The target was the MarR regulatory protein from Thermogladius.

Target sequence: MRDRLLKQSHLKILLLSDENGYLDLGSVQQKLNLTMSSLRKYVRQLEKDGLVARSEKGLVLTEKGLKLKKTILNLKTKRDVPAYLITDPSTGQPVPVSFKSYAQLYALLAYDLVDKTLVDKHIAQGYLANWARDAVGDEYLASLIQSGGVKNSNDLLSYLKMILQLVAVEK

Starting minibinder sequence: MTIEERLRAYPRPGDIVPAEFKGIGEAVPLRLATEDDPEPNWRYKVYRVDGNVKLKSEELTFDEVLEKAVQ

The predicted pose of the binder on its target:
């Protein structure tokens, strides 16, 4: 019903597809150090979610799977991102907190440097989803918020930790 | 705005001024309380995540924030 917050291993599998979207499960198993049983379980879930399909040439990402892979790859690319200014939705007034990256937002939440009830409101009213889609280029987070897969600051914190761990290889 | 202008726009203890720092990455300086708060004595606890997504912090003076921040 709602978009699923995938596990980090699901996203890693998608990222290991080749430039044409094909997956070599032997290579994926080796790179992720998984048992074949675990890998097949992850792949079955990706198939069920419509992200991967079987073809005559083997296992391949669907259009939906390729879009998600591209979204995650874009998060690895550093770029100028407009700052998100936190406002109080009840007054419309800014508070003295902003962020312009997932790393800054994660630090704010994990260190309790921002009122999480304000962040919850920004999630619920769609403001954060708009910033994720339009500023960050993260259609996956935007879709998760809009579908109820990320409902509050605790869900957001879990997403941010997973994504930051996933993209941290370059830093 | 320059980092200096941004820090001055948020002069109170507890204000947060997100920035990118040379060698540290993206971070959130939190202005700490001081007895007399003249600008040279402003201090910041700088919160961030490292490449392993571990939470890190360090205390910097106003001048150290200006030196380390990316304009």
């Amino acid at each position: 019903m709602r978009d699923r917050l995938l596990k980090q291993s699901h996203l890693k599998i998608l990222l290991l597809s080749d430039e044409n979207g094909y997956l070599d499960l032997g290579s994926v198993q080796q790179k992720l150090n998984l048992t074949m049983s675990s890998l097949r379980k992850y792949v079955r879930q990706l198939e069920k979610d419509g992200l991967v399909a079987r073809s005559e040439k083997g296992l391949v990402l669907t259009e939906k799977g390729l879009k998600l892979k591209k979204t995650i790859l874009n998060l690895k690319t550093k770029r100028d991102v407009p700052a998100y200014l936190i406002t109080d939705p009840s007054t419309g007034q800014p508070v003295p907190v902003s962020f312009k990256s997932y790393a800054q937002l994660y630090a704010l939440l994990a260190y309790d440097l921002v009122d999480k009830t304000l962040v919850d409101k920004h999630i619920a009213q769609g403001y954060l989803a708009n910033w994720a889609r339009d500023a960050v280029g993260d259609e996956y987070l935007a879709s998760l918020i809009q579908s109820g897969g990320v409902k509050n600051s605790n869900d957001l914190l879990s997403y941010l930790k997973m994504i930051l761990q996933l993209v941290a290889v370059e830093k | 705005m320059t980092i200096e202008e941004r820090l001055r726009a948020y002069p109170r203890p507890g204000d947060i001024v997100p920035a990118e720092f040379k060698g540290i990455g993206e971070a959130v300086p939190l202005r700490l309380a001081t007895e007399d708060d003249p600008e040279p004595n402003w201090r910041y606890k700088v919160y961030r995540v490292d490449g392993n997504v571990k939470l890190k912090s360090e205390e910097l003076t106003f001048d150290e924030v200006l030196e380390k921040a990316v304009q």

Nothing was measured in the laboratory: all structures and all effects on binding were predicted by a model.

## Round 1: position 26

Mutating the binder from E to Y at position 26 gave a large loss in predicted affinity. On the second strand, E26 had hydrogen-bonded to target S101 and rested against target Q104. The variant could not be placed reliably, perhaps because a bulky ring suited this polar spot poorly.

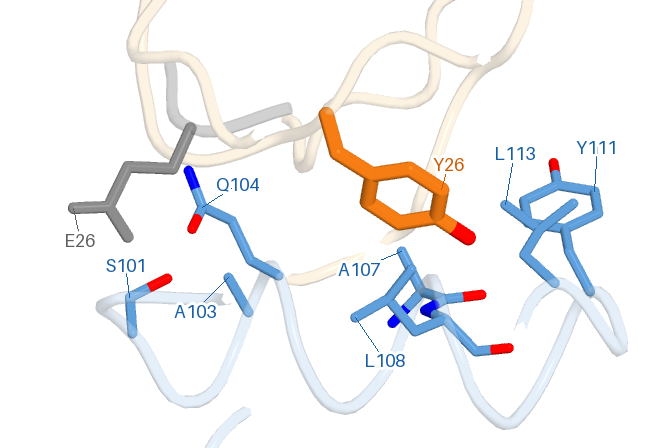
E to Y at position 26, overlaid on the earlier pose near target S101 and Q104, with the old side chain gray, the new one orange and target residues blue. Throughout, dashed lines are the polar contacts of just the one model drawn; the text follows the consensus of the predictions, so the two can differ.

## Round 2: position 15

With D to S at position 15, the interface was predicted to bind better. Both residues only grazed target P96, but binder I16 gained a backbone hydrogen bond to P96 and packing against target V97, while binder P18 reached target K100. A small, neutral residue may have let the first strand settle closer. This variant became the working design.

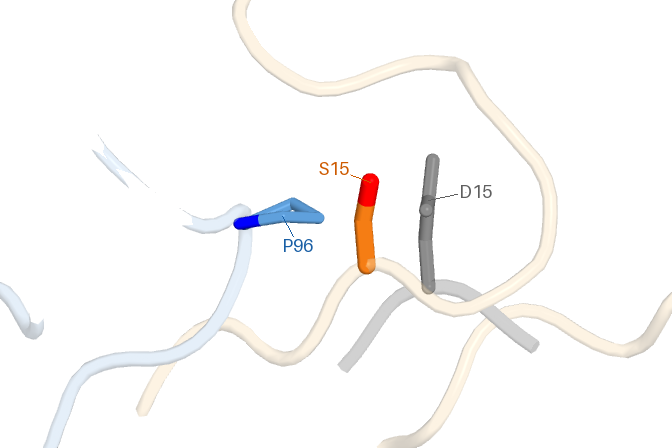
D to S at position 15, beside target P96.

## Round 3: position 12

In the modelled complex, the variant with R to Q at position 12 bound about as favorably as the working design. Neither side chain made lasting contact with the target from this loop, so its charge seemed to matter little. R12 stayed.

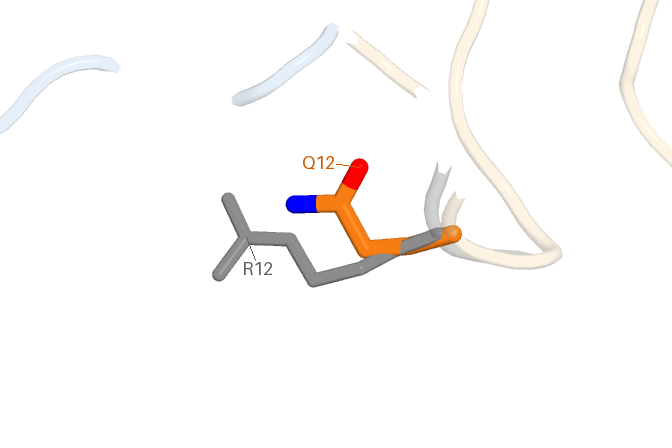
R to Q at position 12, with no target residue close enough to show.

## Round 4: positions 28 and 57

Together, V to L at position 28 and S to G at position 57 sharply reduced predicted engagement. L28 packed against target Q104 and L108 as valine had, while G57 gave up a faint contact with target Y111. The binder shifted, gaining some contacts but losing the backbone hydrogen bond from its A27 to Q104 and the packing of its Y47 on Y111 and V49 on target Y106.

Both mutations put weaker strand formers into strands, which may have unsettled the sheet, though their effects could not be separated. Neither was kept.

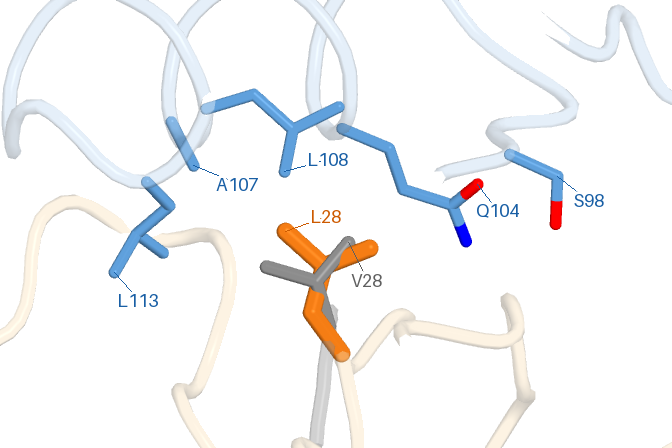
V to L at position 28, near target Q104 and L108.

## Round 5: positions 18 and 53

Computed binding decreased with P to M at position 18 and V to S at position 53. P18 had lain against target S98, F99 and K100, whereas methionine contacted target Q104 and L108. S53 hydrogen-bonded to the backbone of target K161 and Q165 but lacked valine's packing on target Y106 and L164.

Despite new contacts elsewhere, binder I16 and A19 also lost backbone hydrogen bonds to target P96 and Q104, respectively. Either mutation could have been responsible, and both were dropped.

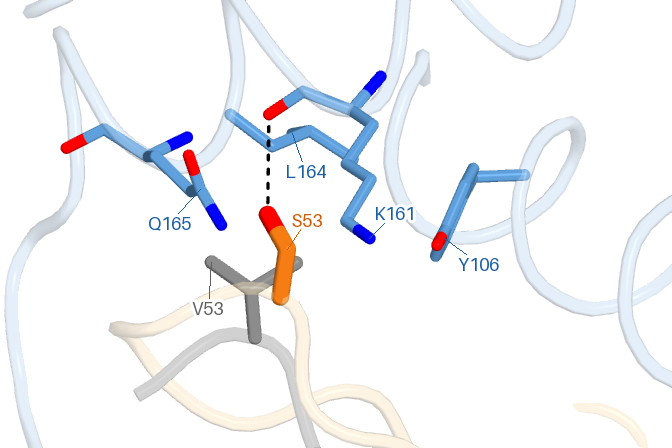
V to S at position 53, among target Y106, K161, L164 and Q165.

## Round 6: position 57

S to E at position 57 brought a steep loss in predicted affinity and left no dependable pose. Serine had only brushed target Y111 from the fourth strand. A longer, charged side chain may have fitted poorly there, but so light a contact did not explain the size of the effect. S57 stayed.

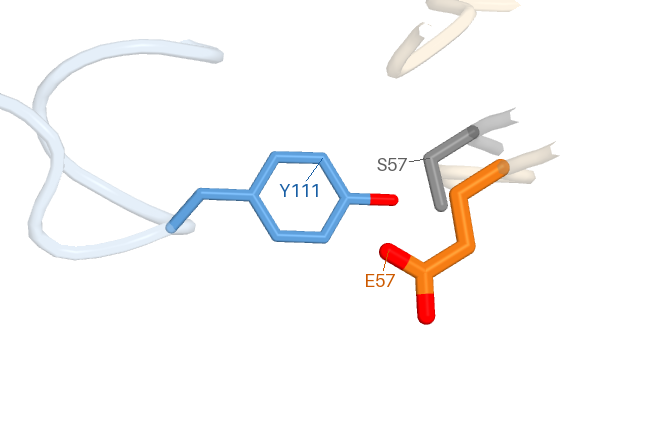
S to E at position 57, beside target Y111.

## Round 7: position 55

With L to Y at position 55, the interface was predicted to bind far worse. Leucine had nestled against Y106, A110 and Y111 on a target helix, and the variant had no trustworthy placement. Tyrosine's rigid ring and hydroxyl were probably too much for a site already lined by two aromatic residues. L55 was retained.

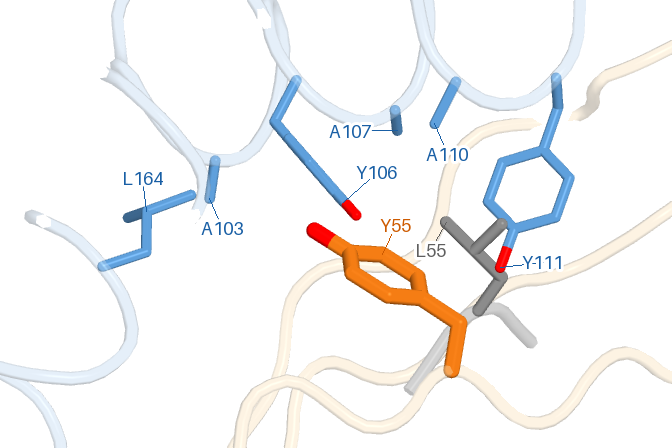
L to Y at position 55, near target Y106, A110 and Y111.

## Round 8: position 29

In the modelled complex, the variant with P to V at position 29 bound more favorably and became the working design. Neither residue held a contact with the target. The only new pairing put binder R6 near the likewise positive target K100, so the contacts did not explain the gain. Valine may have steadied the second strand, since it favors that conformation and has the backbone NH that proline lacks.

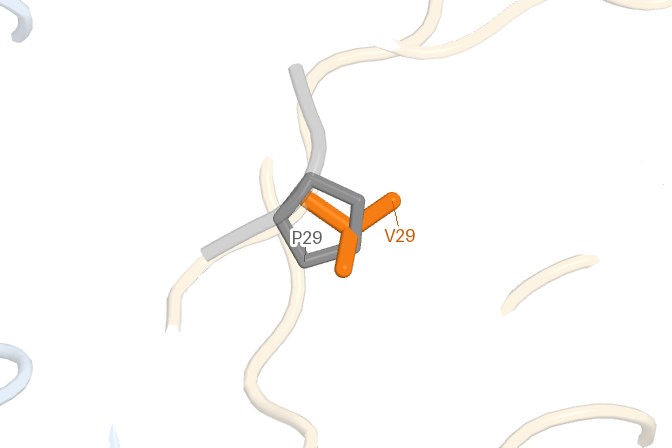
P to V at position 29, with no target residue within drawing range.

## Round 9: positions 19 and 53

Combining A to M at position 19 with V to A at position 53 reduced predicted engagement. M19 lost alanine's backbone hydrogen bond to target Q104. A53 still met target Y106 and touched K161, but no longer reached L164 or Q165. Binder I16 also left target L108.

New backbone hydrogen bonds from binder N52 and S57 apparently did not compensate, and the pair was discarded. As in round 5, a smaller residue at position 53 accompanied a loss without being tested alone.

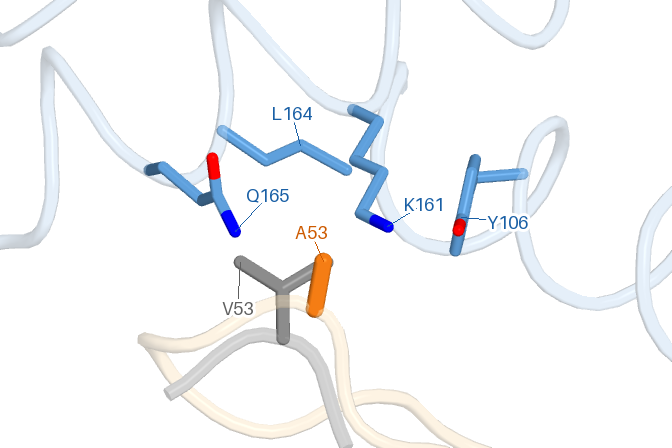
V to A at position 53, near target Y106, K161, L164 and Q165.

## Round 10: position 56

Computed binding was essentially unchanged by K to H at position 56. Both residues hydrogen-bonded to target Y111 through their backbone, which probably made the side chain less important. K56 stayed.

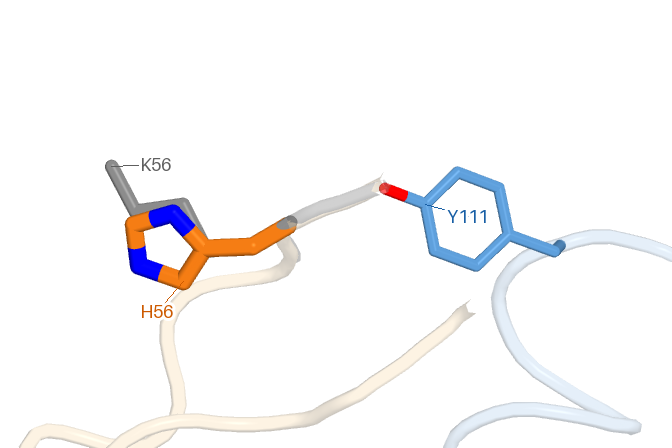
K to H at position 56, beside target Y111.

## Round 11: positions 18 and 48

P to E at position 18 with R to H at position 48 gave a loss in predicted affinity. E18 kept proline's packing partners and added a hydrogen bond to target S98, while H48 lost arginine's glancing contacts with target A107 and Y111. Proline's rigidity or arginine's reach may have been worth more than the new bond. Neither mutation was kept.

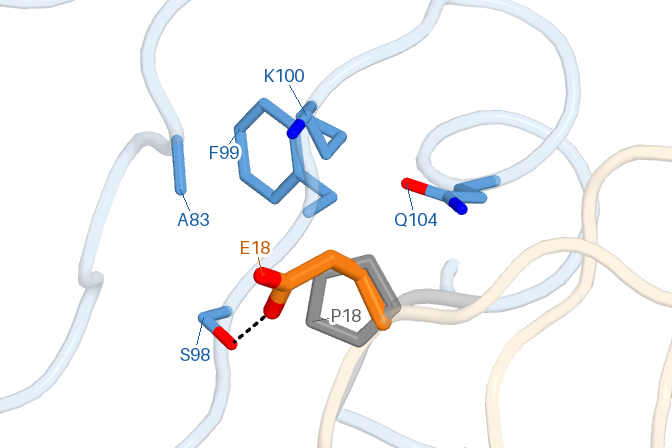
P to E at position 18, against target S98, F99 and K100.

## Round 12: positions 18 and 20

With P to G at position 18 and E to S at position 20, the interface was predicted to bind much worse. G18 formed a backbone hydrogen bond with target S98 but had no side chain to pack against that loop. S20 lost the salt bridge to target K78 and merely skimmed target Q104. Lost packing, lost charge pairing and a more flexible strand could all have contributed. Both mutations were set aside.

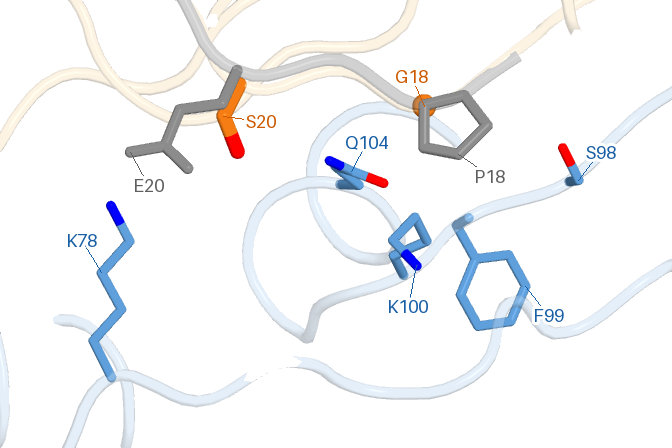
P to G at position 18 and E to S at position 20, near target K78, S98, F99, K100 and Q104.

## Round 13: position 2

In the modelled complex, the variant with T to S at position 2 bound much like the working design. This conservative mutation near the binder's N-terminus made no persistent target contact before or after, and it was not adopted.

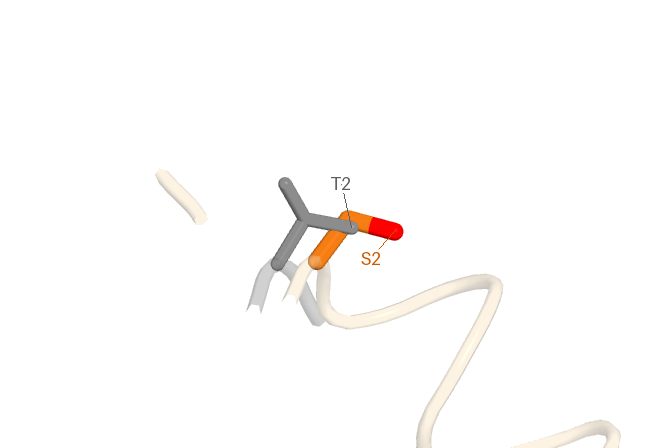
T to S at position 2, with no target residue near enough to appear.

## Round 14: position 51

G to Q at position 51 left predicted engagement comparable to that of the working design. The loop lost a marginal contact with target A168, which seemed to have contributed little. G51 stayed.

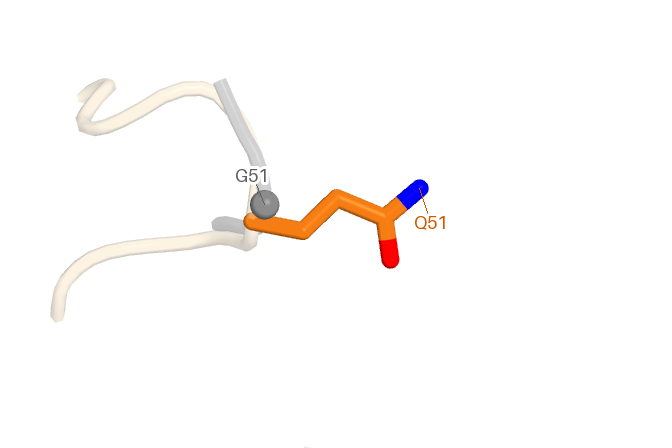
G to Q at position 51, with no target residue close enough to draw.

## Round 15: positions 26 and 61

Computed binding increased with E to D at position 26 and T to S at position 61, and both entered the working design. D26 preserved the hydrogen bond to target S101 and the packing on target Q104, while position 61 remained out of contact. A shorter acid may have made the same bond with less flexibility to lose, but the contacts did not explain the gain, and neither mutation could be credited alone.

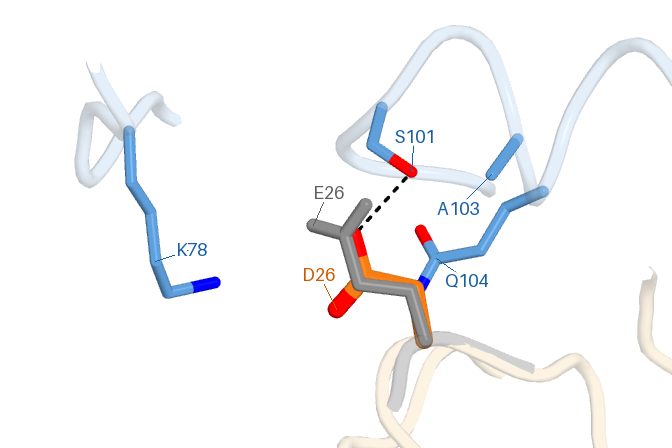
E to D at position 26, near target S101 and Q104.

## Round 16: position 26

D to M at position 26 gave a loss in predicted affinity. Methionine packed against target S101 and Q104 but lost the hydrogen bond. Together with the tyrosine result, this suggested that the site preferred a carboxylate to a larger, uncharged side chain. D26 was retained.

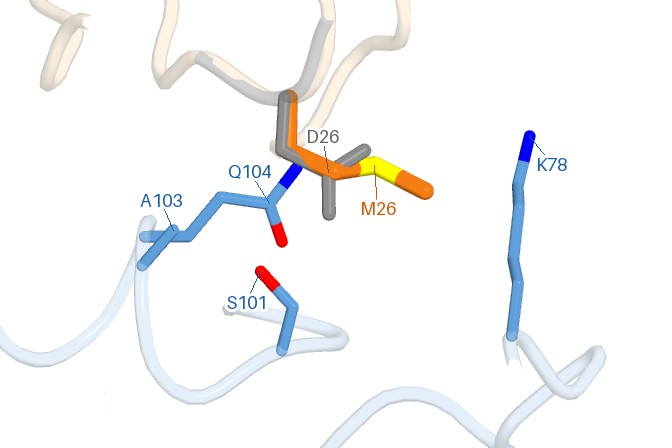
D to M at position 26, near target S101 and Q104.

## The final design

The best design came from round 15 and was predicted to bind far better than the start, with a confidently modelled interface. It carried D to S at position 15, E to D at position 26, P to V at position 29 and T to S at position 61.

Final sequence: MTIEERLRAYPRPGSIVPAEFKGIGDAVVLRLATEDDPEPNWRYKVYRVDGNVKLKSEELSFDEVLEKAVQ

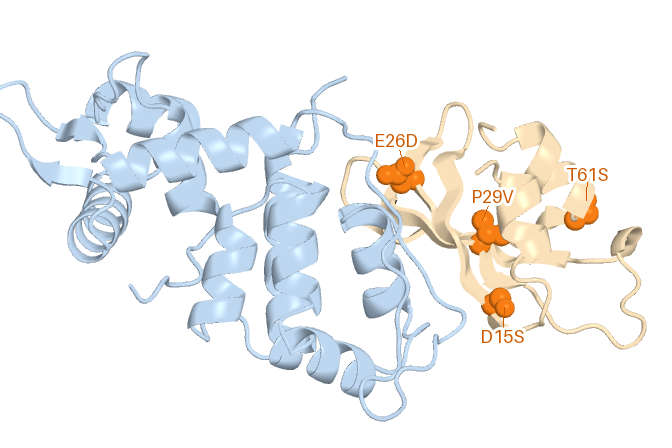
The final complex, with the target pale blue, the binder pale orange and the mutated side chains as orange spheres.

The predictions favored a binder whose strands laid nonpolar side chains along the target: I16 on V97, L108 and L113; V28 on Q104 and L108; Y47 on Y111 and L113; V49 and V53 on Y106; and L55 among Y106, A110 and Y111. Binder P18 covered the target's S98 to K100 loop. Backbone hydrogen bonds from binder I16, A19, A27 and K56 completed the fit, along with two acids, E20 facing target K78 and D26 facing target S101.

On the binder, the predictions also favored small, neutral serine at position 15 and strand-forming valine at position 29. They argued against tyrosine or methionine at 26, tyrosine at 55 and glutamate at 57. Replacing P18, shrinking V53, enlarging A19 or V28, and removing the charge of E20 also looked unfavorable, though these mutations were only tested in pairs.